# Fitting a minibinder to UPF0102 protein A4E57_00250

A phenylalanine sits in a loop of our target, the bacterial UPF0102 protein A4E57_00250, beside a helix that mixes nonpolar side chains with arginines. What should a 73-residue minibinder offer such a surface?

Target sequence: MSSREEGLRGEEMAIEALKGKGYRIVERNHRNRLGEIDVVAEEGGCLVFVEVKKRNSGRFGEAICAVDERKQRQLARAALFYMKVHDCFGRSVRFDVIGIDNERVKIVKNAFLVEEHG

Starting binder: MKLVVHVKVTPKDFNPENAEEQLEQKVQIGQLSALGFLALLDEGVDPEEAKKELQELVDKDGGFSVEFELEYE

Predicted starting complex, target first:
């Protein structure tokens, strides 16, 4: 099975997990000039940008959901463009991460933006 | 040589009825703009050009103005 086919199955697992947790899916595989967003969703009054991470390793847990700083920067840029095009700078936004490892799925809400105080 | 970037975000129309929400949105836009700026630098975009691109992205239709101050050391 190709890497592309494995990626498609991972995304479908992520979508089903999100729906099972009450997220409303707005868009999948959003691409724009400034980057890509795996899933755009709504949950709890927030516009949610979701990164899907798949690992075929035995390291499951908190580490599977980590997003390095470069990826955070790329996601933020793509999200800004999305918000401009859809005129939603006035909305609360959030970045979530979904980790997938051997049929297990973990959702980490608000994975890397600071919401309140430090 | 080091570049320090400061991002200032101002609502275009302050509304006291939702001041707390506007402050939260201001923080969000500032964080996203700083990360987006760094992403452009990661790709080799000239800092002054990256500044212009992000200011146009946010200022034009976003309800907030964003201002970048670049400091070279």

Every structure and binding effect here is predicted by computer, not measured.

That phenylalanine, target Phe89, meets both the binder's first helix, which supplies most of the interface, and its second. All replacements are in the binder, and each mutant is built on and compared with the incumbent, the best design so far.

## Histidine in place of Gln28, aspartate of Glu53, serine of Leu57, isoleucine of Val58

Gln28, in the first helix, hydrogen-bonds to the backbone of target Arg91 and Val93. In the second, Glu53 grazes target Leu34, Leu57 covers target Leu80, Phe81 and Lys84, and Val58 meets target Phe89. Is this mutant predicted to bind less well?

Yes, less well, by prediction, and no reliable pose emerges. Lost hydrogen bonds or nonpolar packing could each be responsible.

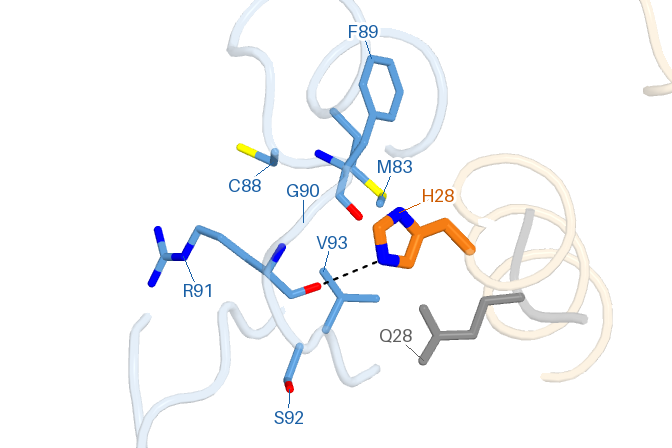
Histidine (orange) in place of Gln28 (gray), with target residues including Arg91 and Val93 in blue. Only one of the repeated predictions is pictured each time, with dashes for its possible hydrogen bonds; the text goes by what most predictions agree on, which may be fewer bonds.

## Glutamate in place of Gln25, histidine in place of Gln31

From the first helix, Gln25 hydrogen-bonds to the backbone of target Gly90, and Gln31 rests on target Leu113. Are these replacements predicted to make the binder stick better?

No, predicted binding worsens, and the placement becomes uncertain. We cannot separate the new charge from the new ring.

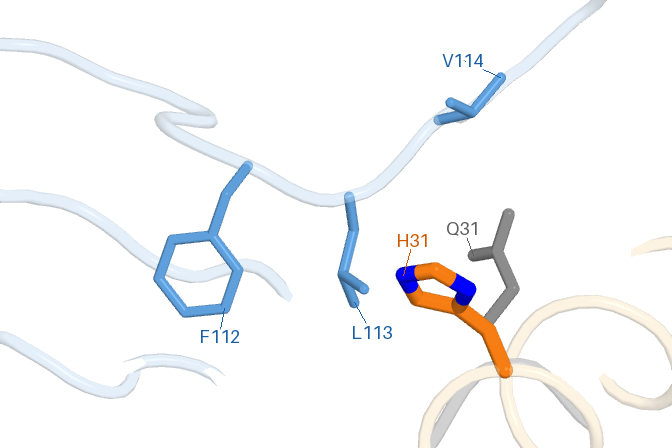
Histidine in place of Gln31, overlaid on the earlier pose near target Leu113 and Val114.

## Isoleucine in place of Leu35

First-helix Leu35 lies against target Arg73 and Ala76. Would switching to its isomer improve our design?

No, it is a predicted setback, without a dependable pose. Isoleucine branches nearer the backbone, which may suit the helix or this contact less well.

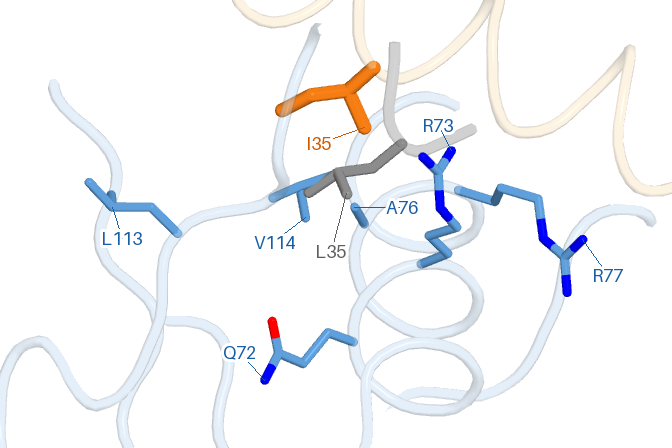
Isoleucine in place of Leu35, near target Arg73 and Ala76.

## Valine in place of both Leu38 and Asp61

First-helix Leu38 leans on target Arg73, while second-helix Asp61 brushes target Asp87. What is the predicted effect on binding?

Negative. No convincing complex emerges, perhaps because valine is shorter than leucine and a poor helix former at either position.

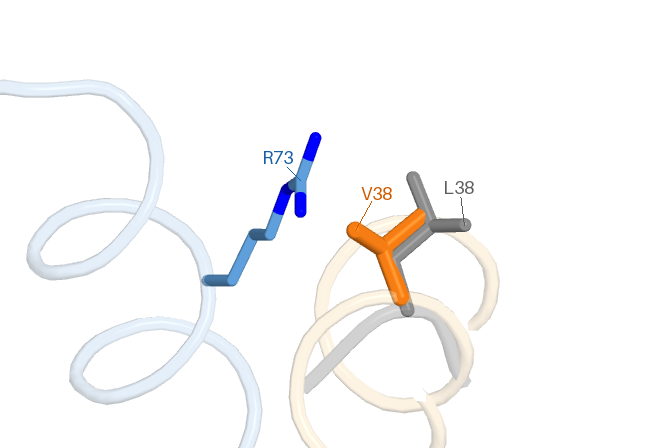
Valine in place of Leu38, overlaid on the earlier pose beside target Arg73.

## Glutamine in place of Ser33

Ser33, in the first helix, only just reaches target Leu80. Is this mutant expected to bind less well than the incumbent?

Yes, weaker binding is predicted, and the pose is unresolved. Glutamine may crowd the interface, though so faint a contact explains little.

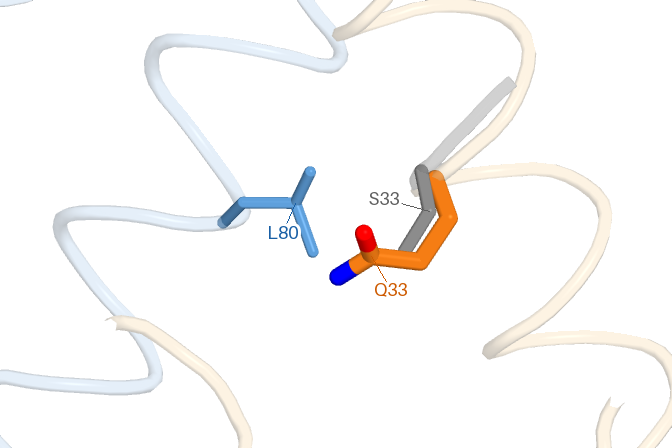
Glutamine in place of Ser33, beside target Leu80.

## Alanine in place of Val27, tyrosine in place of Ala34

Neither first-helix residue touches the target consistently. Is this mutant predicted to bind less well than the incumbent?

No, it is predicted to bind better, and both replacements are kept. The new residues make no lasting target contact either, so the contacts leave this gain unexplained.

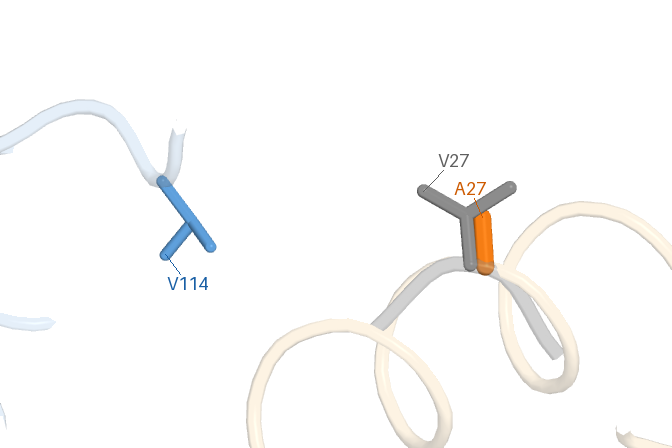
Alanine in place of Val27, with target Val114.

## Lysine in place of Ile29, methionine of Leu32, valine of Leu40, glutamine of Glu43

Along the first helix, Ile29 meets target Phe89, and Leu32 nestles among target Ala76, Leu80, Met83 and Phe95. Leu40 touches target Arg77, which forms a salt bridge with binder Glu43. Is this set predicted to make the binder stick better?

No, predicted binding is far worse, with no credible pose. Disturbing nonpolar packing while removing a salt bridge is a plausible cause.

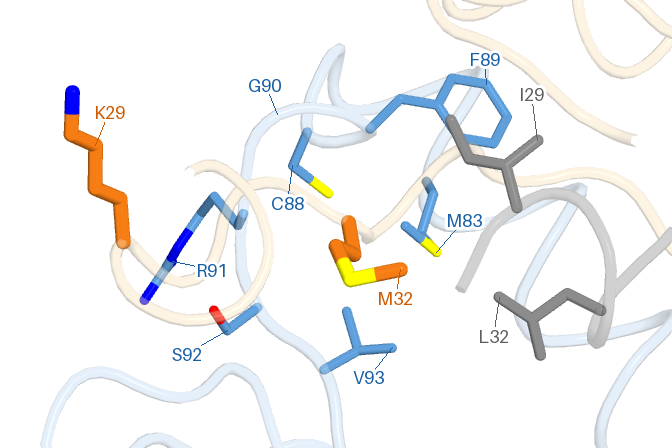
Methionine in place of Leu32 and lysine in place of Ile29, overlaid on the earlier pose near target Met83 and Phe89.

## Aspartate in place of Glu43

Glu43 pairs with target Arg77. Would trading it for a shorter acid improve our design?

Yes, an improvement is predicted, and aspartate stays. The salt bridge survives, and a less flexible side chain may give up less freedom in forming it.

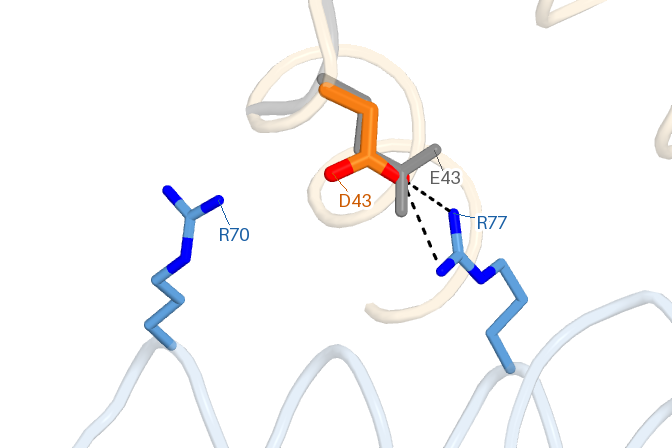
Aspartate in place of Glu43, with target Arg70 and Arg77.

## Isoleucine in place of Leu57

Leu57 lies across target Leu80, Phe81 and Lys84. What is the predicted effect?

Neutral, so leucine remains. Isoleucine contacts target Leu34 and Lys84, with a backbone hydrogen bond to the latter, while binder Leu35 reaches target Leu113. Gains and losses apparently balance.

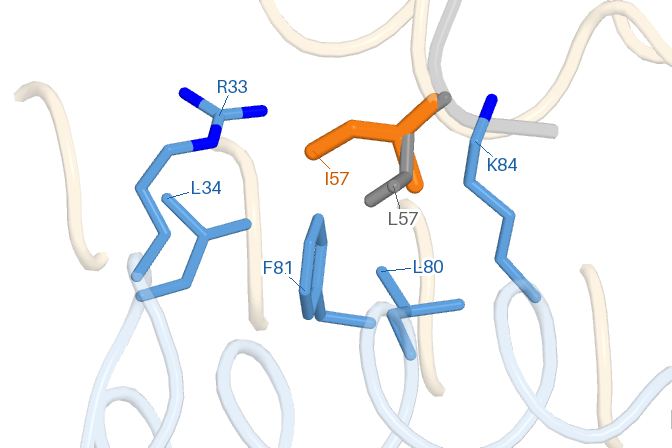
Isoleucine in place of Leu57, among target Leu34, Leu80, Phe81 and Lys84.

## Alanine in place of Gly36

First-helix Gly36 skims target Arg73, Ala76, Arg77 and Leu80. Is an added methyl group expected to weaken binding?

No, better binding is expected, and alanine joins the incumbent. It settles against target Arg77, although binder Leu32 loses target Leu80. The methyl probably fills a small gap and steadies the helix.

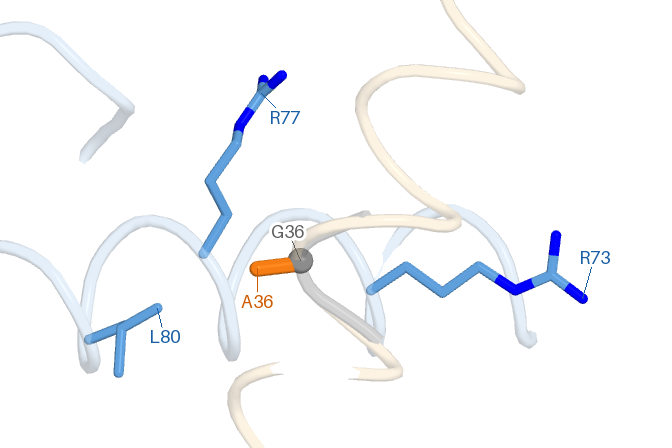
Alanine in place of Gly36, near target Arg73, Arg77 and Leu80.

## Phenylalanine in place of Gln28

Gln28 hydrogen-bonds to the backbone of target Arg91 and Val93 and also touches target Ser92. With a ring that cannot make those bonds, is the mutant predicted to bind less well?

No, about as well in the prediction, so glutamine stays. The ring meets target Met83, Val93, Phe95 and Leu113, while binder Gln31 loses its hydrogen bond to target Val114. Nonpolar packing seems to repay the lost bonds.

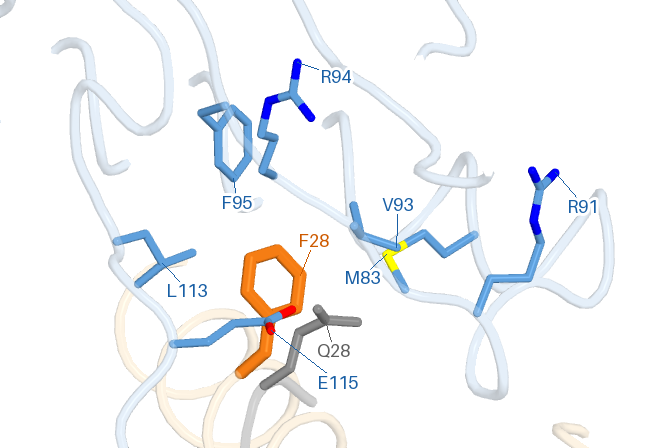
Phenylalanine in place of Gln28, among target Met83, Val93, Phe95 and Leu113.

## Asparagine in place of Glu24, aspartate in place of Leu57

First-helix Glu24 has no regular target partner, while Leu57 still covers target Leu80, Phe81 and Lys84. Is this pair predicted to make the binder stick better?

No, modelled binding is worse. Asn24 remains unengaged. Asp57 forms a salt bridge with target Arg33, touches target Leu34 and makes a backbone hydrogen bond to target Lys84. Since the earlier isoleucine mutant also leaves target Leu80 and Phe81 without penalty, the cost may lie in putting charge beside a nonpolar patch, though Asn24 could contribute.

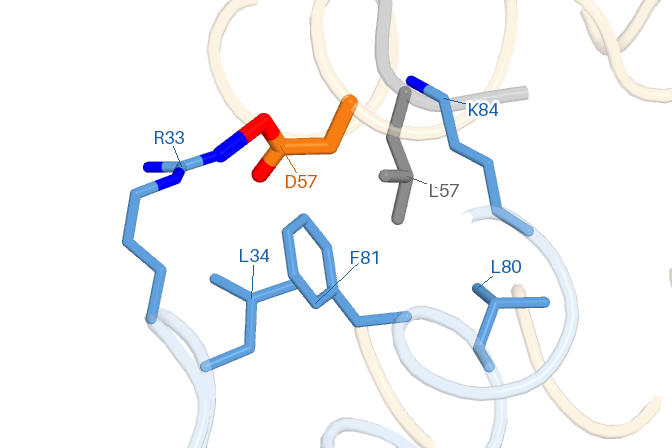
Aspartate in place of Leu57, near target Arg33, Leu34 and Lys84.

## Arginine in place of Gln25, methionine of Leu32, aspartate of Ala36, tyrosine of Leu57

Gln25 bonds to target Gly90, and Leu32 touches target Ala76, Met83, Phe95 and Leu113. Ala36 meets target Arg77, and Leu57 the patch around target Phe81. Would adopting this mutant improve our design?

No, a large setback is predicted, with no trustworthy pose. Bulkier residues at binder positions 36 and 57 may hold the surfaces apart, but no replacement is isolated.

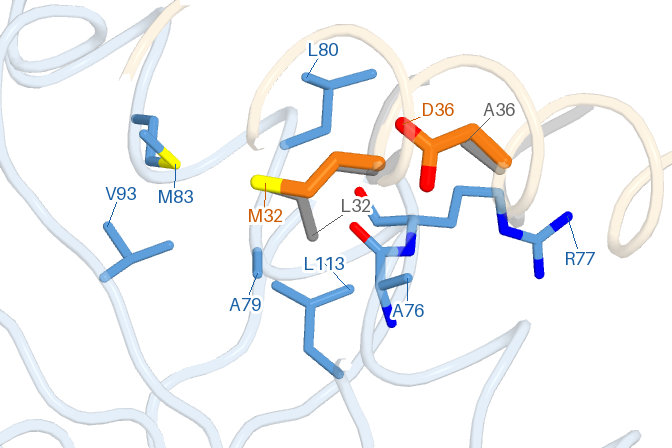
Methionine in place of Leu32 and aspartate in place of Ala36, overlaid on the earlier pose near target Arg77 and Met83.

## Phenylalanine in place of Leu40, isoleucine in place of Leu54

Leu40 rests on target Arg77, while second-helix Leu54 has no stable target contact. What is the predicted effect?

Positive, and both are carried forward. Phe40 spans target Arg77 and Leu34, and Ile54 grazes target Leu80. Binder Leu32 and Val58 also pick up target Leu80, and Val58 regains target Phe89. A ring lying against arginine may help, as may the wider repacking.

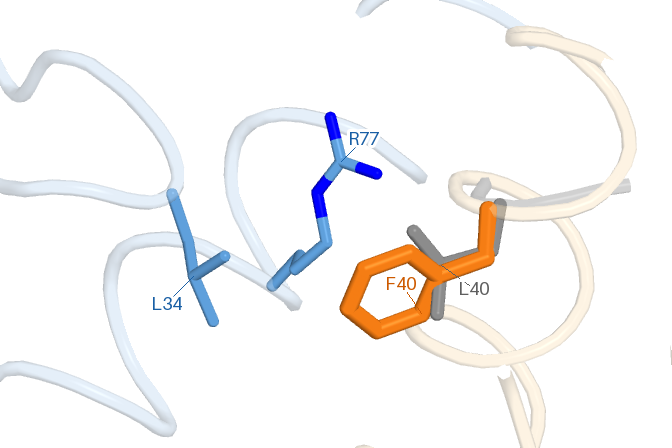
Phenylalanine in place of Leu40, with target Leu34 and Arg77.

## Arginine in place of Lys2, leucine of Gln25, isoleucine of both Val4 and Leu57

In the binder's first strand, Lys2 has no steady partner and Val4 brushes target Gly118. Gln25 hydrogen-bonds to target Gly90, and Leu57 covers target Leu80, Phe81 and Lys84. Is this mutant expected to bind less well than the incumbent?

No, better binding is predicted, and all four are kept. Leu25 touches target Gly90 without the hydrogen bond, Ile57 keeps leucine's partners, and neither strand residue engages the target. That bond seems dispensable, but the contacts do not explain the gain.

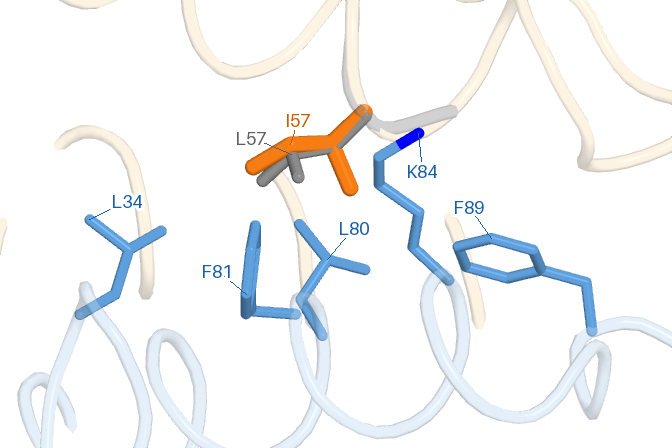
Isoleucine in place of Leu57, near target Leu80, Phe81 and Lys84.

## Glutamate in place of Leu32, asparagine of Leu35, lysine of Ala36, aspartate of Glu53

Leu32 sits among target Ala76, Leu80, Met83, Phe95 and Leu113. Leu35 and Ala36 lie along target Arg73 and Arg77, and Glu53 now pairs with target Arg33. Is this mutant predicted to bind less well?

Yes, far less well by prediction, and it cannot be placed reliably. Burying an acid among nonpolar groups and setting lysine beside arginine are both likely costs.

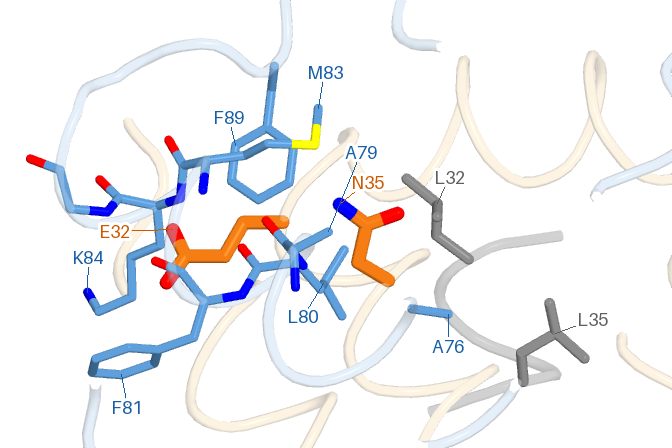
Glutamate in place of Leu32 and asparagine in place of Leu35, overlaid on the earlier pose near target Ala76, Leu80 and Met83.

## What this target wants

The best design, predicted to bind far better than the start, carries Arg2, Ile4, Leu25, Ala27, Tyr34, Ala36, Phe40, Asp43, Ile54 and Ile57.

Final binder: MRLIVHVKVTPKDFNPENAEEQLELKAQIGQLSYLAFLAFLDDGVDPEEAKKEIQEIVDKDGGFSVEFELEYE

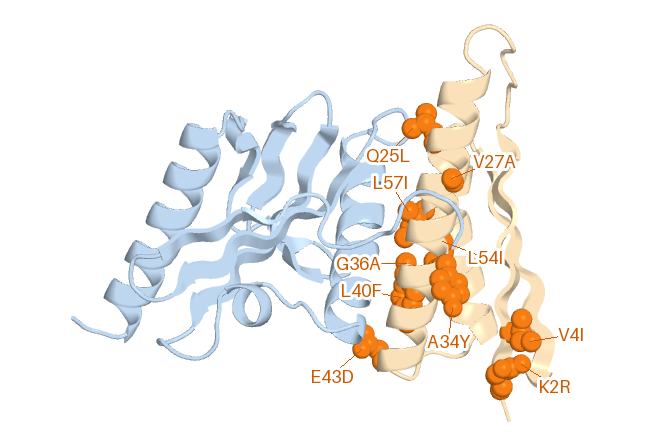
The final complex, with the target pale blue, the binder pale orange and the changed side chains as orange spheres.

The predictions favor a nonpolar binder face: Leu32 on the patch around target Met83 and Phe95, Leu35 on target Ala76, Ile29 and Val58 on target Phe89, and leucine or isoleucine at position 57. Against target Arg77 they favor a small alanine at 36 and, tested only alongside Ile54, phenylalanine at 40. Position 28 accepts either glutamine for backbone hydrogen bonds or phenylalanine for packing.

Around that face, acids answer the target's positive charges. Binder Asp42 pairs with target Arg73, Asp43 with target Arg70 and Arg77, Glu53 with target Arg33, and Asp61 with target Lys84. At 43, the shorter acid is preferred.

The predictions disfavor isoleucine at 35 and glutamine at 33. Less certainly, because those replacements come in groups, they also argue against neutralizing position 43 or putting charge at 29, 32, 36 or 57.